User: The target is a C2 domain-containing protein from Phaseoleae: MPNLEFTLLSAEGLHLRGKPANKDVFVVVRADSIASHTTATATGSNGSLSWNEAFMVEVGPHARCVTIEVKCRTGAGERDVGVARIALSDFLGGSGPDLQVMCYRLRDWDGRENGIVNFSVRMVSPTPSPPQATADENDCESSLG

The starting design is a 92-residue minibinder: SKLVIELLDKNRKVLGEREIDLSKVKVNEPSRFVIRANDGTVLGSLTVTPRKDSDDEPIDRIKITLNFTADFKLALLKGDDDKILIRVTLKD

Here is the predicted structure of the unmutated complex.
């Protein structure tokens, strides 16, 4: 079961009721697993905010997507700003990059565009090290033939 | 529109950047670019793939992969910066 190191970078162009969403904005990330991650709140300007918050996301054995929900805290509770649903195939099929960065359009409950969320992902895997970047060779090669 | 990728150290100093004119990038296909420090030193490559579901829809996502040179990775370790910060900006 792979784990993902997610870094929630920033969001841009957020609005709520026709005004920039600048205050007390937070993000909930989940991958159809037992747990989710909720970021700290951020405050920004002109609908742009940053978190730069790294966390681990456990991907369940049947997960197909990661959901990113952007919300803001109001005096009486919270309001939904937008959501992005990211197919795991958008980043699981690439092996070997040092870093993957994604920019996804957010949509509100009516499906209307509401800004962009930016994040990075690194796969964390128990697989053996790549064959070689140094002289230290992996000499335990078993052939099952 | 323009996509700007900045690599920052832990003190938010810009280590390198690349600006990409998305109007000249193939949609749904990867395109490779070099990312450099201010002095021109190659730090790595980035591959940009803007995505849309059909020709009648706007681009709704951009995948960016980064691979760093061995020299850059070594420099980060010596500076005790085993994580770099990324800043992403989309501008018109």

Where does it sit?

Model: Binder strand 5, residues 60 to 68, pairs backbone to backbone with the target strand from Asp98 to Arg105. Binder strand 6 covers target Leu9, Leu99, Ile116 and Asn118. All structures and effects on binding here are a prediction model's plausible guesses, not measurements.

User: What do R12S and V88Y do together? Binder Arg12, in a loop, grazes target Asn52, and Val88, on strand 6, rests against target Asn118.

Model: They are predicted to destabilize the complex severely, and the binder cannot be placed reliably. Tyrosine may be too bulky against the target's sheet, but neither mutation is tested alone.

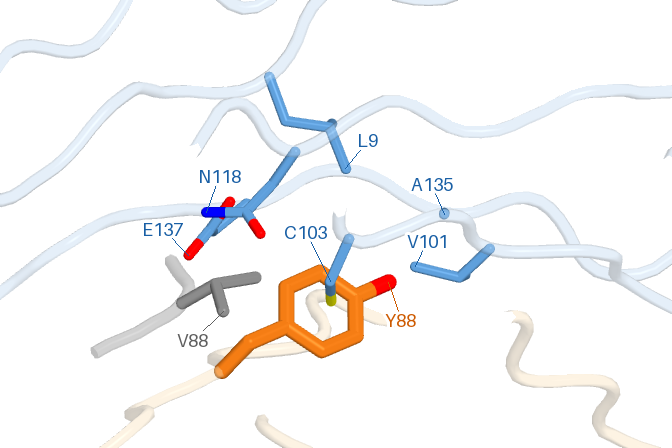
V88Y, old side chain gray and new orange, with target Leu9, Val101, Cys103 and Asn118 in blue. These views use one predicted model apiece and draw its polar contacts as dashes; the description keeps to bonds found in a majority of the models.

User: And R12K with F68E? Binder Arg12 skims target Asn52, while Phe68 lies against target Asp98 and hydrogen-bonds to it through the backbone.

Model: This mutant comes out far behind in the prediction. Neither new residue holds a contact, the binder shifts, and its Leu66 loses a backbone bond to target Asp98. That aspartate may repel the glutamate.

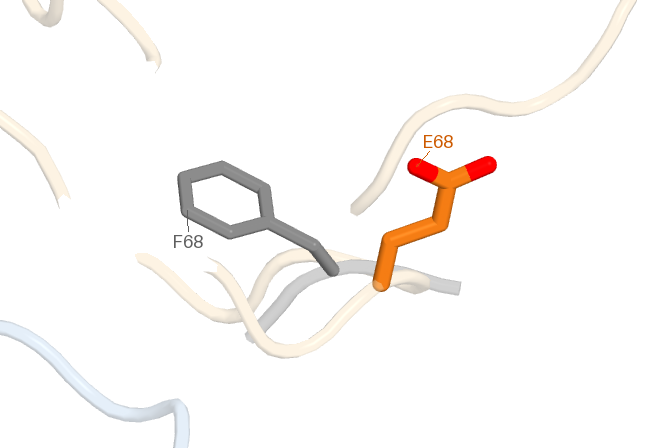
F68E, with the old binder laid onto the new pose and no target residue close enough to draw.

User: What about F68M alone, replacing the same ring beside target Asp98?

Model: Predicted affinity falls. Methionine keeps both contacts, but the pose moves, and binder Leu66, Asn67 and Val88 each give up an interaction. The rigid ring may help position this end of the strand.

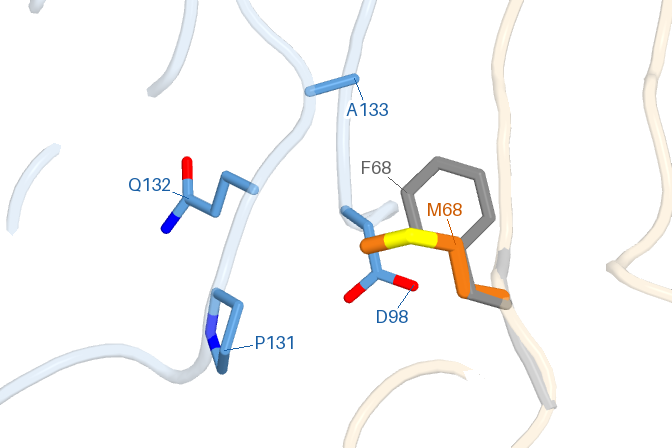
F68M near target Asp98, with the old binder laid onto the new pose.

User: How about R12I with R61Q? Binder Arg12 brushes target Asn52; Arg61 forms a salt bridge with target Asp90 and leans on Tyr104.

Model: The pair is far inferior by the score. Binder Ile12 has no lasting contact, and Gln61 hydrogen-bonds to target Tyr104 but lacks the bridge. The pose shifts, breaking hydrogen bonds to target Asp98. Losing the positive charge may contribute.

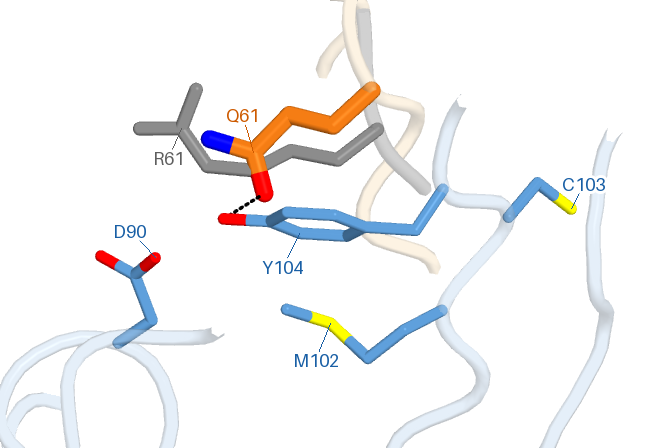
R61Q with target Asp90 and Tyr104.

User: Binder Asp60 pairs its backbone with target Arg105 and lies against it. What does D60E do?

Model: It is predicted to stabilize the complex, and this mutant becomes the running best. Glu60 keeps those contacts and adds a salt bridge to target Arg107, probably because the extra methylene extends its reach. Binder Pro58 also settles against target Arg105.

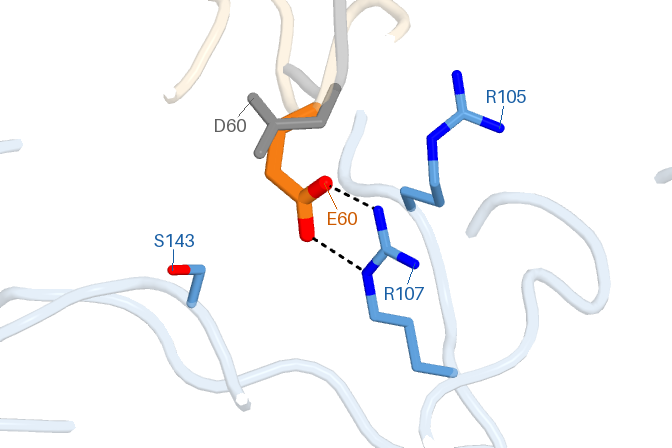
D60E with target Arg105 and Arg107.

User: What if R12Y and F68K are added, changing the residues that meet target Asn52 and Asp98?

Model: They are predicted to be harmful. Binder Tyr12 only grazes Asn52. Lys68 keeps its backbone bond but lies against target Pro97, and binder Leu66 and Asn67 lose hydrogen bonds to target Asp98. A complementary charge apparently cannot replace the ring, though the second mutation clouds that reading.

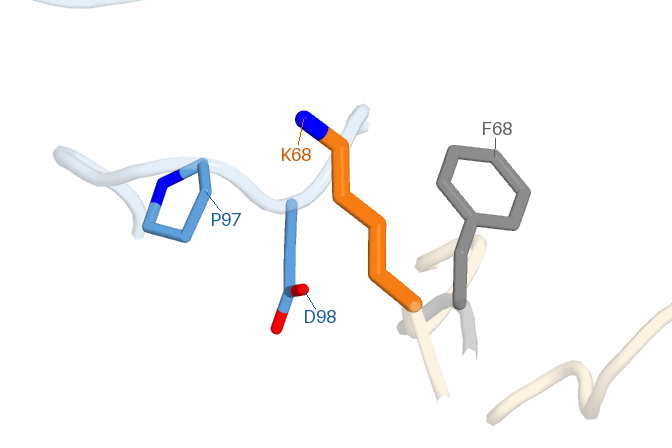
F68K with target Pro97 and Asp98.

User: And P58A, at the binder loop proline resting on target Arg105?

Model: Predicted affinity is about unchanged, so proline stays. Alanine just brushes target Arg105 and Glu113, and binder Leu90 loses its packing with target Ile116. The proline's contact seems to add little.

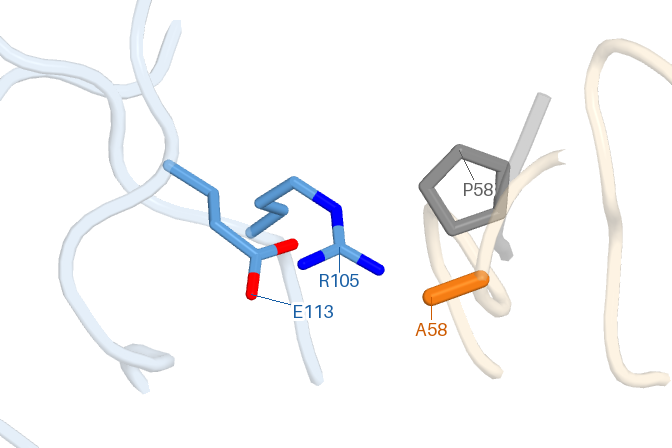
P58A with target Arg105 and Glu113.

User: Binder Leu66 makes backbone bonds with target Asp98 and Leu99, and nestles against Leu99 and Val101. How does L66F fare?

Model: It comes out level and is not kept. Phenylalanine makes the same contacts, although binder Asn67 loses its hold on target Pro97 and Asp98. This hydrophobic patch appears to tolerate a ring without rewarding it.

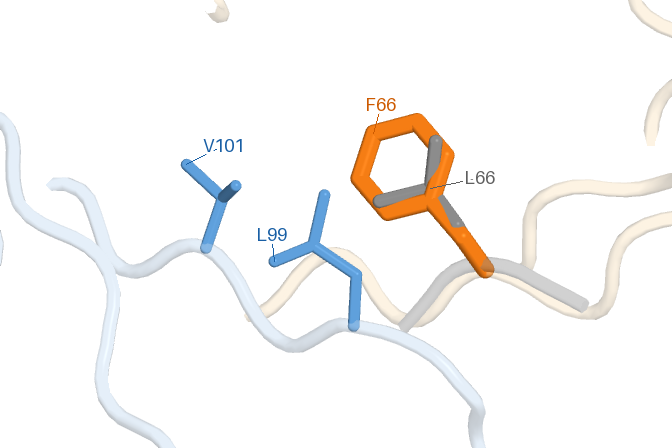
L66F with target Leu99 and Val101.

User: What about L66M on that patch, plus I84P at a binder loop position with no regular target contact?

Model: Predicted affinity rises, and both join the running best. Binder Met66 retains leucine's contacts, Pro84 stays clear, Ile86 gains contact with target Val101, and Asn67 loses its bond to target Asp98. Flexible methionine may fit better, or proline may stiffen the loop; their contributions cannot be separated.

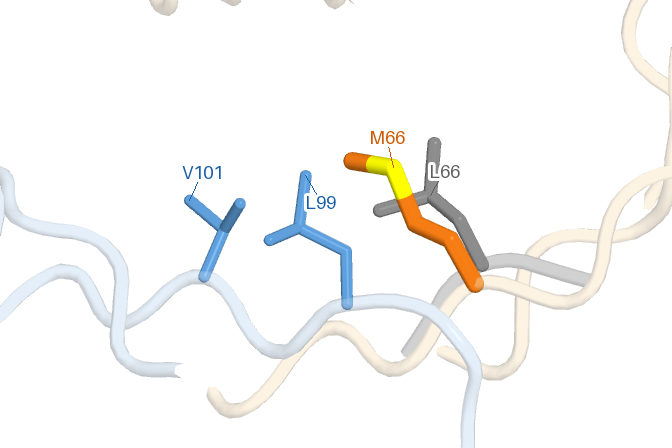
L66M with target Leu99 and Val101.

User: And R61Y with I64Y? Binder Arg61 engages target Asp90 and Tyr104, while Ile64 pairs with and presses against target Val101.

Model: The mutant is predicted to be very harmful, leaving no trustworthy placement. Losing the salt bridge or crowding the paired strands with large rings could be responsible.

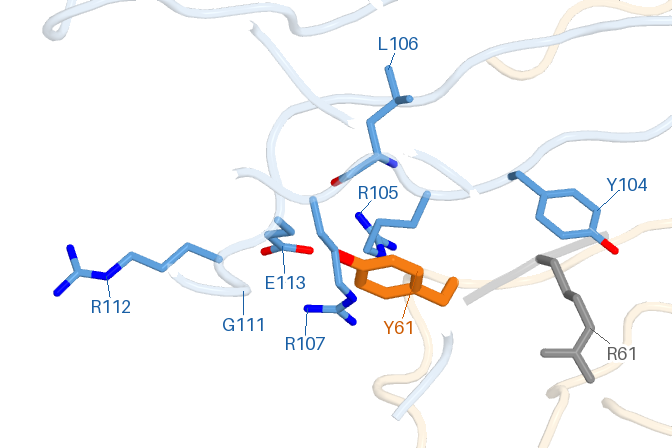
R61Y laid onto the earlier design's pose, near target Tyr104, Arg105 and Arg107.

User: What do K83P and L90H do? Binder Lys83, in a loop, bridges to target Glu5 but lies against the like-charged Arg122. Binder Leu90, on strand 6, touches target Ile116 and bonds through its backbone to Glu12.

Model: Together they come out ahead in the prediction and enter the running best. Pro83 rests on target Arg122. His90 keeps the backbone bond, contacts target Glu12, Cys103 and Ile116, and hydrogen-bonds to Asn118. Relief of repulsion and histidine's fit to a partly polar patch are both plausible causes.

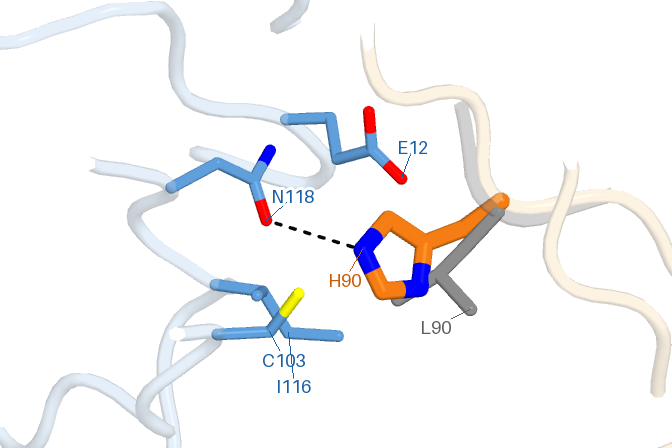
L90H with target Glu12, Cys103, Ile116 and Asn118.

User: Binder Val88 still sits against target Asn118. What about V88I?

Model: It is predicted to be harmless, but is not adopted. Isoleucine also reaches target Val101, suggesting room for an extra carbon with little benefit.

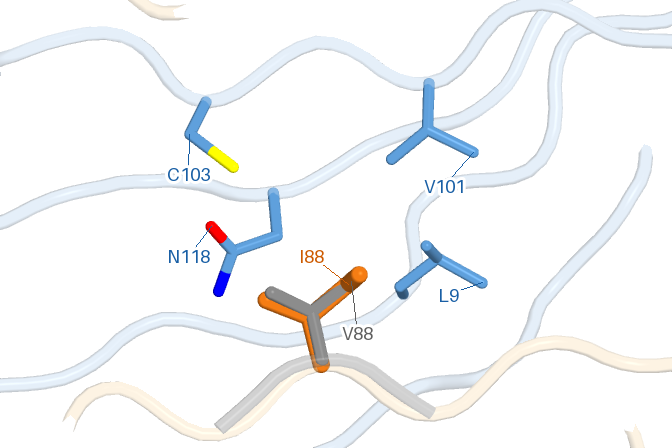
V88I with target Val101 and Asn118.

User: And D53N, where the binder's loop aspartate has no stable target contact?

Model: The prediction hardly moves, and aspartate stays. Asparagine finds no partner either, which probably explains the indifference.

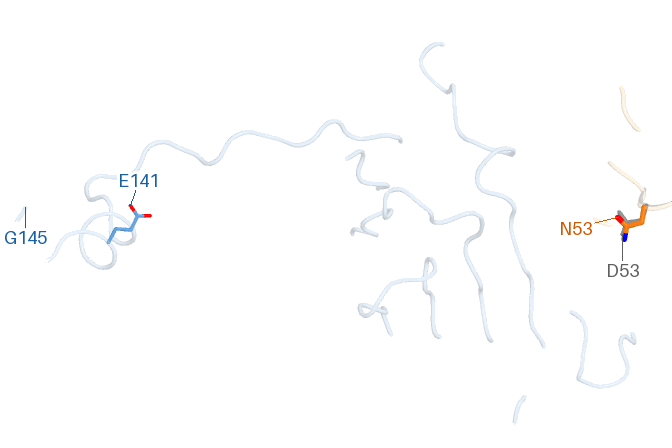
D53N with target Glu141 and Gly145.

User: Suppose D53N comes with N67A? Binder Asn67 now only skims target Gly96, Pro97 and Asp98.

Model: The mutant roughly ties the running best by the score and is set aside. Asn53 grazes target Arg107, and Ala67 grazes target Asp98. Both side chains seem peripheral.

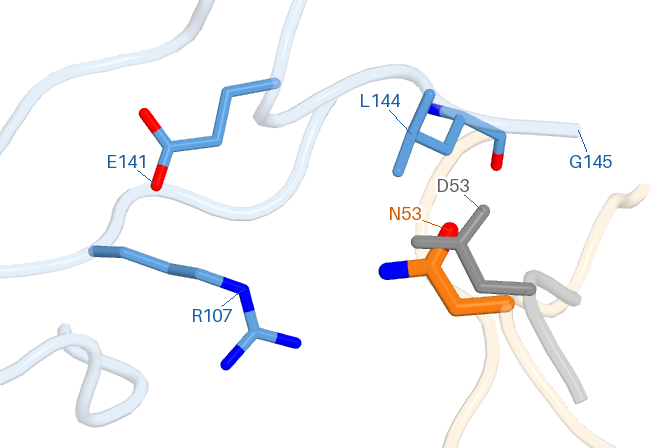
D53N with target Arg107, Glu141 and Leu144.

User: How about R12P with K63Y? Binder Arg12 brushes target Asn52; Lys63 bonds to the backbone of target Asp90 and lies along Met102.

Model: Predicted affinity holds steady, and neither is kept. Binder Pro12 makes no firm contact, while Tyr63 hydrogen-bonds to target Asp90 and rests against it and Tyr104. Binder Arg61 loses its salt bridge, so gains and losses may cancel.

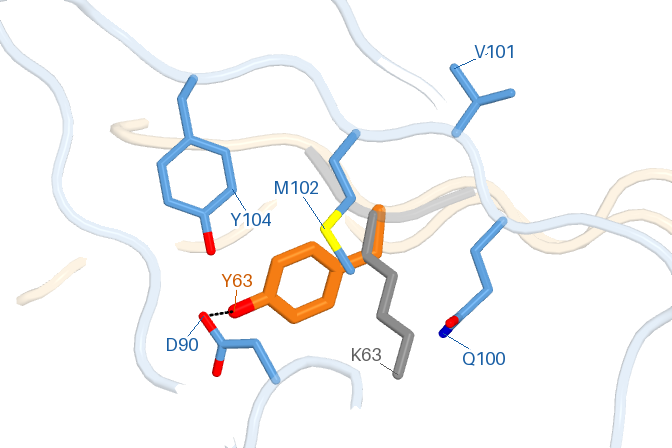
K63Y with target Asp90, Met102 and Tyr104.

User: What does P58G do to the binder's contact with target Arg105?

Model: It is predicted to be neutral, leaving the running best unchanged. Glycine gives up the contact, again suggesting that it is dispensable.

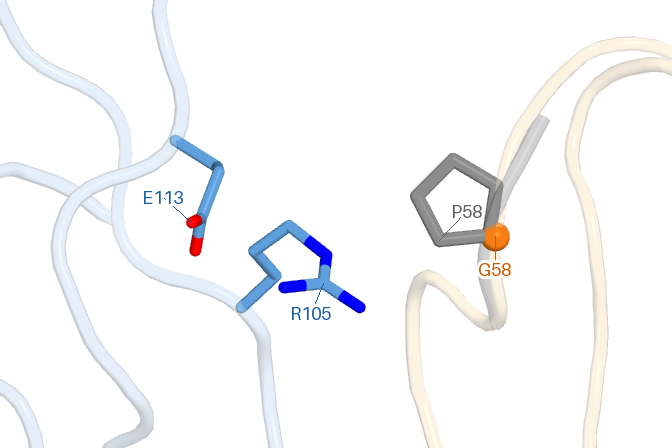
P58G with target Arg105 and Glu113.

User: And E60H with I64F? Binder Glu60 lies against target Arg105 and bridges to Arg107; binder Ile64 covers target Val101.

Model: This pair is predicted to destabilize the complex. Both keep their backbone pairing, and Phe64 additionally reaches target Cys103, but His60 loses the bridge and the packing against Arg105. The missing negative charge is a likely cause, though the larger ring may contribute.

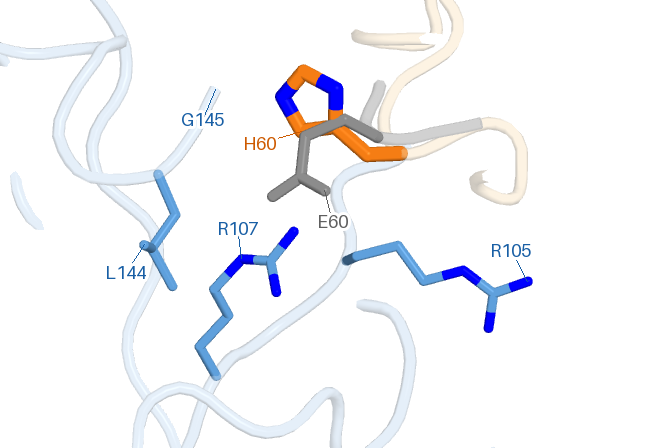
E60H with target Arg105 and Arg107.

User: Which design is best overall?

Model: The one carrying D60E, L66M, K83P, I84P and L90H. It comes out far ahead of the start, with a confidently predicted interface.

Its sequence is: SKLVIELLDKNRKVLGEREIDLSKVKVNEPSRFVIRANDGTVLGSLTVTPRKDSDDEPIERIKITMNFTADFKLALLKGDDDPPLIRVTHKD

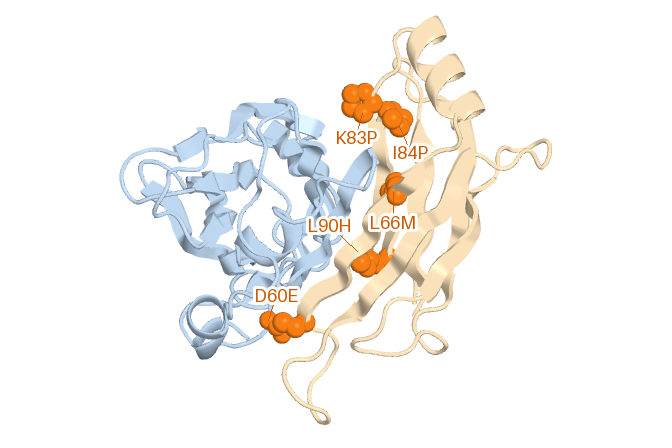
The final complex, target pale blue and binder pale orange, with side chains that differ from the start as orange spheres.

User: What does this target want from a binder?

Model: The predictions favor a strand paired along target Asp98 to Arg105. On that binder strand, they favor glutamate at 60 to reach target Arg107, the only gain traced to a single mutation, and arginine at 61 facing target Asp90. Hydrophobic binder residues at 62, 64, 66 and 86 cover target Cys103, Val101, Leu99 and Leu9, with phenylalanine preferred at 68 and valine or isoleucine at 88. Binder Met66 with Pro84, and Pro83 with His90, are favored as pairs.

The predictions argue against replacing binder Phe68 and, less certainly because the mutations came in pairs, against removing the charge at 60 or 61 or putting aromatic rings at 64 or 88. Binder positions 53, 58 and 67 appear tolerant.